A minibinder for GlxC

A tyrosine sits in a loop of GlxC, a protein from Alphaproteobacteria, with side chains from two helices of a 63-residue minibinder gathered around it. Every structure and change in binding described here is a computational prediction, not an experimental observation.

The target sequence is MQTIDMATTALRDLNATLQAQAEATNQTAWEIVNPKGSHAIAVGLDAPIEVTVKGSTGYYCAGMNKQATITVNGSVGPGVAENMMSGTVIIDGDASQYAGATGHGGTLIIKGNASSRCGISMKGIDIIVHGNVGHMSAFMAQSGNLVVCGDAGDALGDSIYEARLFVRGSVKSLGADCIEKEMRPEHIALLADLLERGGCDAKPEEFKRYGSARQLYNFNIDNAY

The starting binder is RVISFKELRKESIEFLNEVSDPEALHKFLNIRIAVYQNDQLGDEEGVNKKMREALELVKEELG

A model of the two together, with the target as the first chain:
């Protein structure tokens, strides 16, 4: 375990240290203390390291992640895990707007609530929210999975393609082209796995599934950008 | 010139390391999302170019 104290280490130097870690690094465990709402903590990581941020962060925490596991012991500002390609981001508190936006892979776990536009434009990320999501969540989601163990706000899944939405609680309204869909055995198995990975204490049978009303559902393998 | 994903990633990281203004960070986030939403053909080079242009516009607005 190596500790970086942001009271004495500037953001640029903190990120450069983490970004310099290579695939075969011997120093896999990192702790960031005194984040104090700073923006852009742990962006652009590309090594199989484990980073724990001991407090709340601002914008863009864990953005553009590859391979790393980043845990925030606190809440995060807008855009957490934006454009994640692989790895895992775990938020112990709440996330602000755009959580997991444009994610292409990996897993984002939010133990509190996510605000508006959670998972907007996602394309392959798995997002598990223990609490609620806000207005326009999963807008233009192309693929991947969003699991909401609480309630969803207005316009859920507006303009959704092949992404799967699982909501345990109420949905205030569905967006354009988003409809409730049958929970088939393959969805139950997938959801059970997502709930286990996300640590959400809920059963698959408590959820409803939502997705695209479009007849092009047979087109489900193209991850091209 | 065609900008690679690796070059765009590097430039985006540099911007995020230098900018602490939350209004600029909010705009950067929204522009990235909007550019990505408008490229539905998987044209990675086109998306990267638009993202870099958006990043430069945000930098210019900061003065």
């Amino acid at each position: 375990m190596q500790t970086i104290d942001m009271a004495t280490t500037a953001l640029r130097d903190l990120n450069a240290t983490l970004q310099a870690q290579a695939e075969a690094t011997n120093q896999t465990a990192w702790e960031i203390v005194n984040p104090k709402g700073s923006h852009a903590i742990a962006v652009g990581l590309d090594a199989p390291i484990e980073v724990t941020v001991k407090g709340s962060t601002g914008y863009y925490c864990a953005g553009m992640n590859k391979q790393a596991t980043i845990t925030v012991n606190g809440s995060v500002g807008p855009g957490v895990a934006e454009n994640m390609m692989s790895g895992t981001v775990i938020i112990d508190g709440d996330a602000s707007q755009y959580a997991g936006a444009t994610g292409h892979g990996g897993t984002l776990i939010i133990k509190g609530n996510a605000s508006s536009r959670c998972g907007i434009s996602m394309k392959g990320i798995d997002i598990i929210v223990h609490g609620n999501v806000g207005h326009m969540s999963a807008f233009m989601a192309q693929s991947g999975n969003l699991v909401v163990c609480g309630d969803a706000g207005d316009a859920l899944g507006d303009s959704i393609y092949e992404a799967r939405l699982f909501v345990r609680g109420s949905v205030k309204s569905l967006g354009a082209d988003c409809i409730e869909k049958e929970m088939r055995p393959e969805h139950i198995a997938l959801l059970a796995d997502l709930l286990e990975r996300g640590g959400c204490d809920a059963k698959p049978e408590e959820f409803k599934r939502y997705g695209s009303a479009r007849q092009l559902y047979n087109f489900n393998i193209d991850n091209a950008y | 010139r065609v900008i690679s994903f690796k070059e765009l990633r590097k430039e985006s990281i540099e911007f995020l390391n230098e900018v602490s203004d939350p209004e600029a960070l909010h705009k950067f986030l929204n522009i990235r999302i909007a550019v990505y939403q408008n490229d539905q053909l998987g044209d990675e080079e086109g998306v990267n170019k638009k993202m870099r242009e958006a990043l430069e516009l945000v930098k210019e607005e900061l003065g």

That tyrosine is the target's Y60, and the binder meets it with L16 from helix 1 and F28, L29 and R32 from helix 2. Helix 1 also reaches target R12, G44 and M64, while helix 2 runs from target Y59 past Y98 to M140. Each design below makes several swaps in the parent, meaning the best binder so far.

What happens when the starting binder takes L8M in helix 1, with F28L and Q40E in helix 2? Predicted binding is stronger, and this design becomes the parent. Position 8 has no steady contact either way, and L28 rests against target Y60 as the phenylalanine did. E40 gives up the glutamine's hydrogen bond to target Y161, while binder Y36 shifts its hydrogen bond from target H104 to N83. These contacts do not clearly explain the gain, and no single swap can be credited.

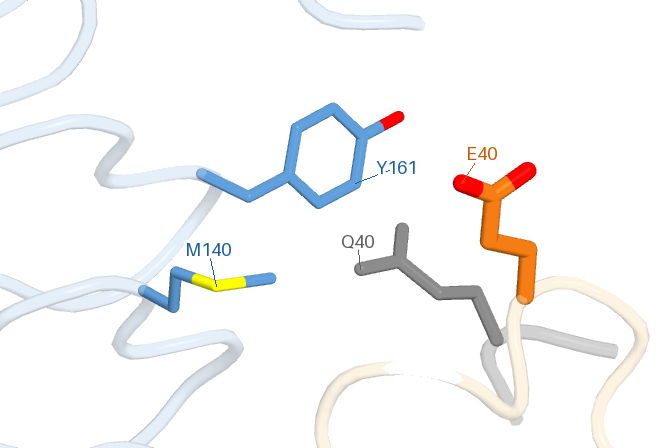
Q40E is shown near target M140 and Y161, with the old side chain gray, the new one orange and target residues blue. Throughout, dashed lines are the polar contacts of just the one model drawn; the text goes by what most predictions agree on, which may be fewer bonds.

How does the parent respond to H26E in helix 2 and K50S in helix 3? Predicted binding is much stronger, so both swaps are carried forward. E26, like the histidine, lies against target Y59 and hydrogen bonds to it, while position 50 stays out of the interface. Among other shifts, binder R32 gains a hydrogen bond to target N83 and contact with M64. A carboxylate may be a better partner for the tyrosine hydroxyl, though the effects of the two swaps cannot be separated.

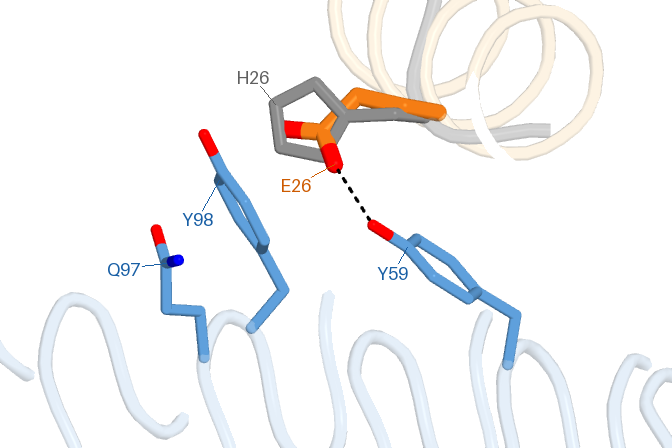
H26E is shown with target Y59, Q97 and Y98.

What follows from N17T in helix 1, together with L28W and E40T? Predicted binding is much weaker, and the parent stays. Binder N17 hydrogen bonds to target N15 and Q19, whereas threonine loses those bonds and only grazes target R12. W28 still meets target Y60, and T40 trades the parent's contact with target Q142 for a faint one with Y161. Losing the amide's polar partners is a plausible cause, although the bulky tryptophan could contribute.

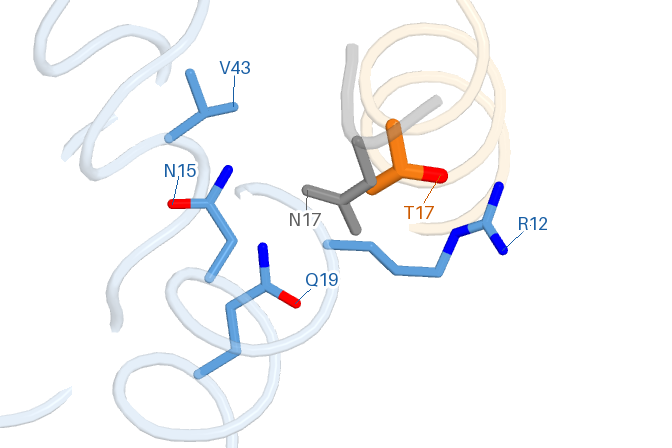
N17T is shown with target R12, N15, Q19 and V43.

How does a design with R9M, L16K and R32N fare? Its predicted binding is much weaker. Methionine touches target M64 and M85 but cannot reproduce the arginine's hydrogen bonds to the backbone of G44 and M64. N32 loses the salt bridge to target E82 and the hydrogen bonds to Y60 and N83. K16 forms its own bridge to E82 but leaves target V43. The new ion pair apparently cannot make up for so much lost bonding and packing.

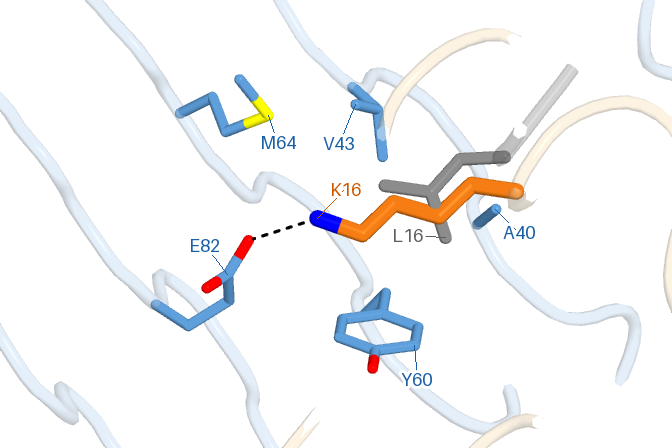
L16K is shown with target A40, V43, Y60, M64 and E82.

What about the neighboring swaps L25I and E26G, early in helix 2? Predicted binding is about the same, so the parent is kept. I25 preserves the leucine's contacts with target H39 and Y59 and adds Y60, and binder P22 reaches H39. Glycine gives up the hydrogen bond to Y59 and hardly meets that ring. Either the added packing offsets the loss, or that bond matters less than the earlier gain might suggest.

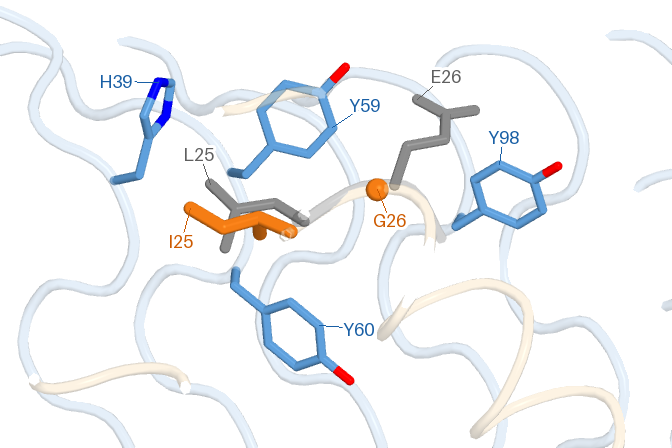
L25I and E26G are shown with target H39, Y59, Y60 and Y98.

What do I13Y and N17V do in helix 1? They make predicted binding much weaker. In the parent, I13 sits against target G44 and M64, and N17 bonds to target N15 and Q19. The new design cannot be placed reliably on the target, so its contacts are unknown. Valine's side chain cannot hydrogen bond, and tyrosine may be too large for its spot, but both explanations are conjecture.

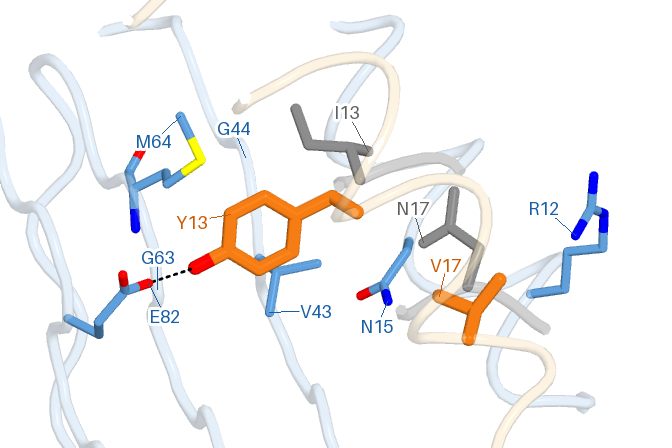
I13Y and N17V are shown with target R12, N15, G44 and M64.

Where do K6D, S20T and Y36F leave the design? Predicted binding is essentially unchanged, and the swaps are not kept. Position 6 in helix 1 has no lasting contact, and loop position 20 only brushes target H39, before and after. In helix 2, F36 loses the hydrogen bond to target N83 but still lies against N83, T102 and H104. This suggests that the ring matters more than its hydroxyl.

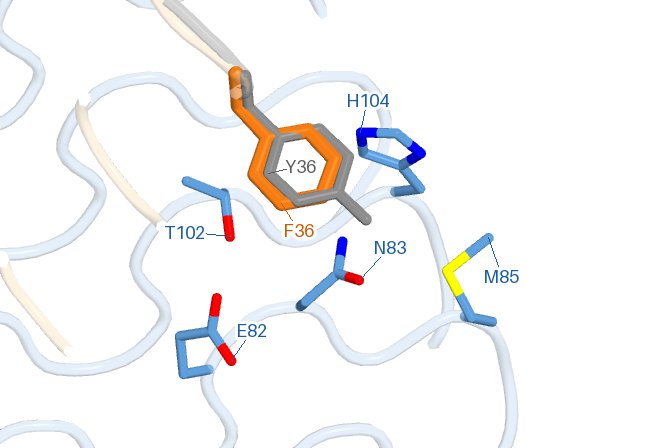
Y36F is shown with target N83, T102 and H104.

What is the effect of combining R9W, L28Q and Y36Q? Predicted binding is weaker. W9 touches target M64 without the arginine's backbone bonds, and Q28 nearly loses touch with target Y60. Q36 hydrogen bonds to target H104 and meets T102 and S121, but leaves N83, to which binder R32 also loses its bond. Replacing leucine and an aromatic ring with polar amides may cost useful packing, though the tryptophan could share the blame.

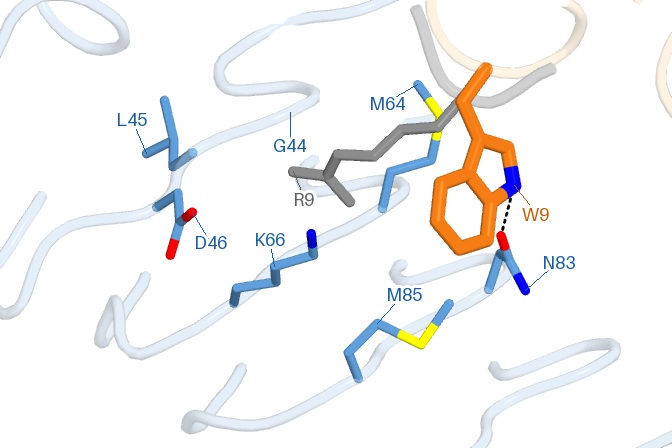
R9W is shown with target G44, L45, M64 and K66.

How do E26Q and L29N in helix 2 compare with the parent? The design is predicted to bind more weakly. L29 nestles among target Y60, P78, G79, E82 and Y98, whereas asparagine keeps only Y60. Q26 stays against target Y59 but no longer hydrogen bonds to it. Since the design with glycine at 26 tolerates losing that bond, the likelier cause is a polar side chain in the leucine's largely nonpolar pocket.

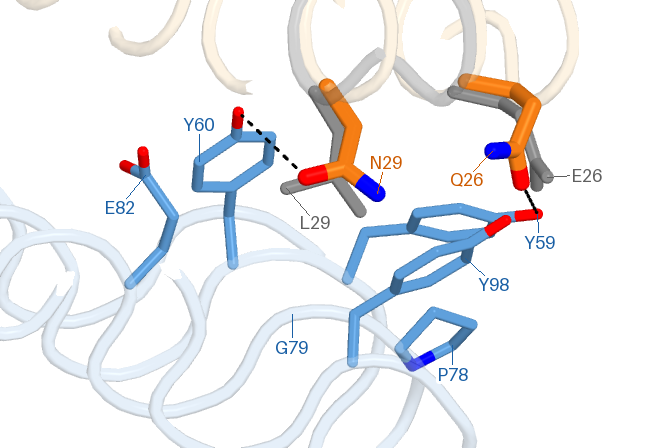
L29N and E26Q are shown with target Y59, Y60, P78, G79, E82 and Y98.

What if Y36F is paired with E26D? Predicted binding holds about level, and the parent remains. Aspartate, though shorter than glutamate, keeps both the contact and the hydrogen bond with target Y59. F36 again retains the ring's packing without the bond to target N83. Either acid seems to serve at 26, and the hydroxyl at 36 again looks dispensable.

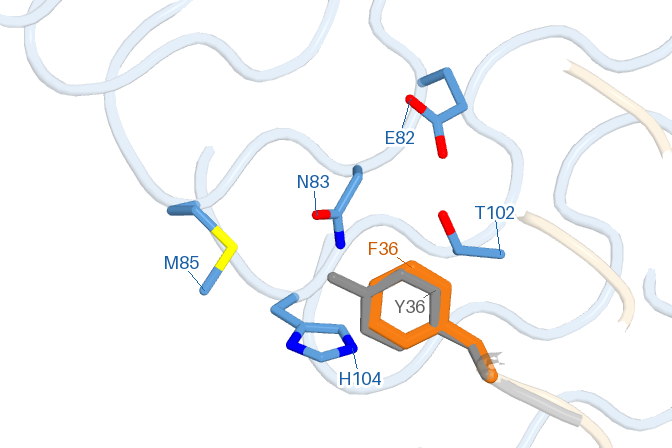
Y36F is shown with target E82, N83, M85, T102 and H104.

Farther along helix 2, what comes of Q37M and E40Q? There is no clear change in predicted binding, and neither swap is kept. M37 trades a hydrogen bond to target S121 for wider packing across I120, S121, F139 and M140. Where E40 simply touches target Q142, Q40 hydrogen bonds to it and to the M140 backbone, and reaches Y161. A fuller set of contacts at this end does not translate into a predicted gain.

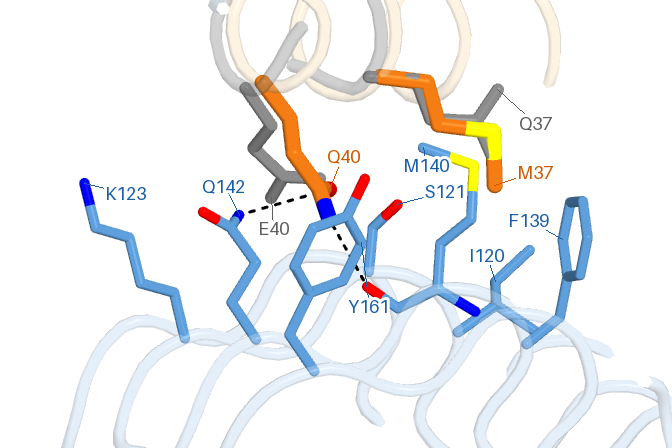
E40Q and Q37M are shown with target S121, F139, M140, Q142 and Y161.

What results from R9L with L29Y? Binding is predicted to be much weaker. L9 meets target M64 and M85 but makes no backbone bonds. Y29 keeps target Y60 and Y98 while losing P78, G79 and E82. Nearby, binder E26 comes away from target Y59, and binder I33 from target A101. The larger ring may fit the pocket poorly and displace helix 2, with the swap at 9 possibly adding to the cost.

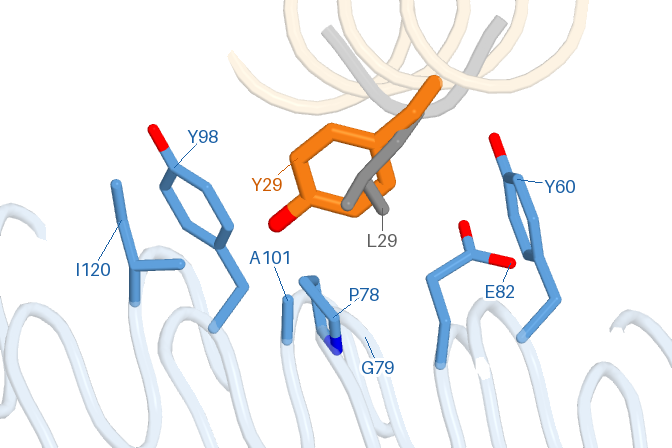
L29Y is shown with target Y60, P78, G79, E82 and Y98.

How does the binder do with R9Y and, near the start of helix 2, P22W? Predicted binding is much weaker here. The parent's R9 bonds to the target backbone, and its P22 rests on target Y59. No dependable arrangement emerges for the new complex, so contacts cannot explain the result. Large rings might crowd the interface, and removing proline might alter how the helix begins.

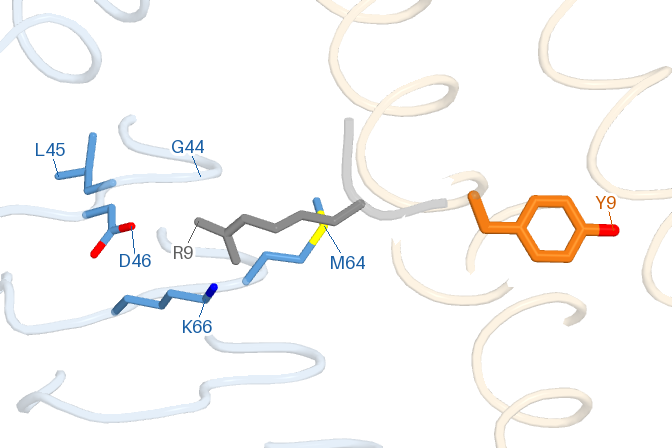
R9Y is shown laid onto the parent's pose, near target G44, L45, D46, M64 and K66.

What happens with R9S and E40I? Predicted binding stays roughly where it was, and the parent is retained. Serine loses the arginine's backbone bonds and only skims target M64 and N83. I40 keeps the contact with target Q142 and adds S121 and M140. That packing may compensate, as may removing a positive charge near target K66. Either way, losing R9 need not weaken predicted binding, so its absence is not a sufficient account of the earlier declines.

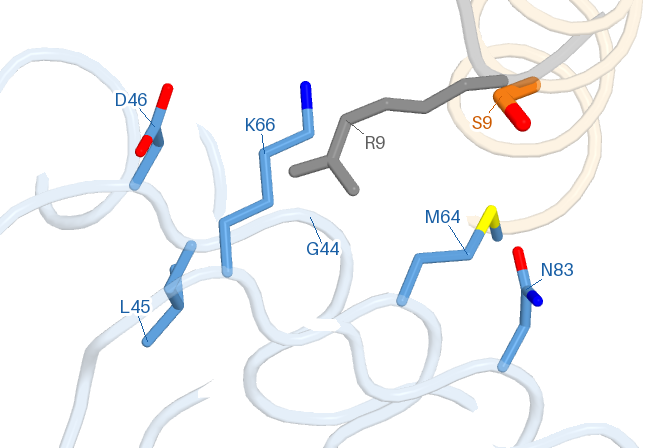
R9S is shown with target G44, M64, K66 and N83.

What do L16H and L29F bring? The result is weaker predicted binding. H16 touches target A40, V43 and Y60 as leucine does, but is more polar. F29 gains target A101 and loses P78 and G79, while binder R9 loses its bond to target G44. Asparagine, tyrosine and phenylalanine at 29 all miss P78 and G79, which suggests that leucine's shape matters, although none is tested alone.

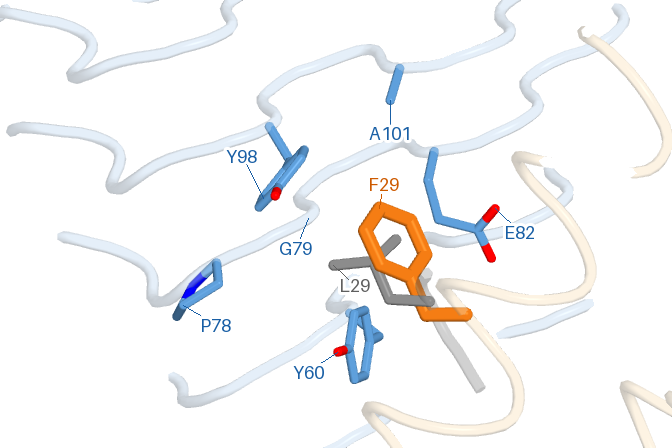
L29F is shown with target Y60, P78, G79, E82, Y98 and A101.

How does R9W fare alongside I13T? Predicted binding becomes much weaker. W9 again touches target M64 without bonding to the backbone, and T13 keeps M64 but shifts from target G44 to V43. Binder L16 loses target A40 and V43, and binder R32 loses M64. A bulky ring one turn from a smaller, more polar residue may unsettle the way helix 1 sits.

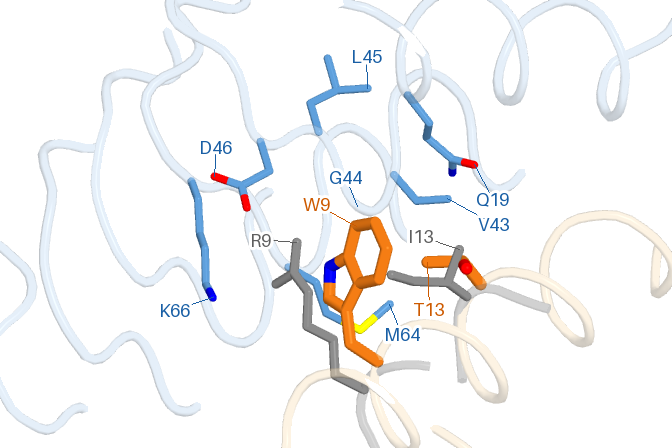
R9W and I13T are shown with target V43, G44, M64 and K66.

The best design overall is the second, which carries L8M, H26E, F28L, Q40E and K50S. Its predicted binding is much stronger than that of the starting binder, and its interface is modelled with confidence.

Its sequence is RVISFKEMRKESIEFLNEVSDPEALEKLLNIRIAVYQNDELGDEEGVNKSMREALELVKEELG

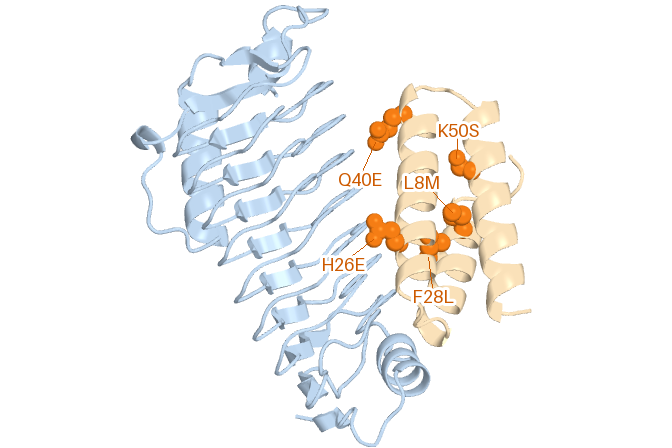
The whole final complex is shown with the target pale blue, the binder pale orange and the side chains that differ from the start as orange spheres.

The predictions favor a binder that surrounds target Y60 with moderately sized nonpolar side chains, although each preference is inferred from swaps made in combination. Leucine suits binder positions 16 and 28, and especially 29, where it reaches target P78 and G79. Isoleucine suits 13, and either residue serves at 25. Around this core, the favored polar groups are an arginine at 32 for target E82, Y60 and N83, and an asparagine at 17 for target N15 and Q19. An acid at 26 suits target Y59 without appearing essential, and position 36 accepts tyrosine or phenylalanine against target T102 and H104.

Binder positions 37 and 40 allow some variety, with no predicted reward for added contacts. At 9, arginine reaches the target backbone and serine can be tolerated, but every design with a large nonpolar or aromatic residue there has weaker predicted binding. The predictions likewise favor avoiding polar or aromatic replacements at 13, 16 and 29, and keeping the hydrogen-bonding side chains at 17 and 32 intact.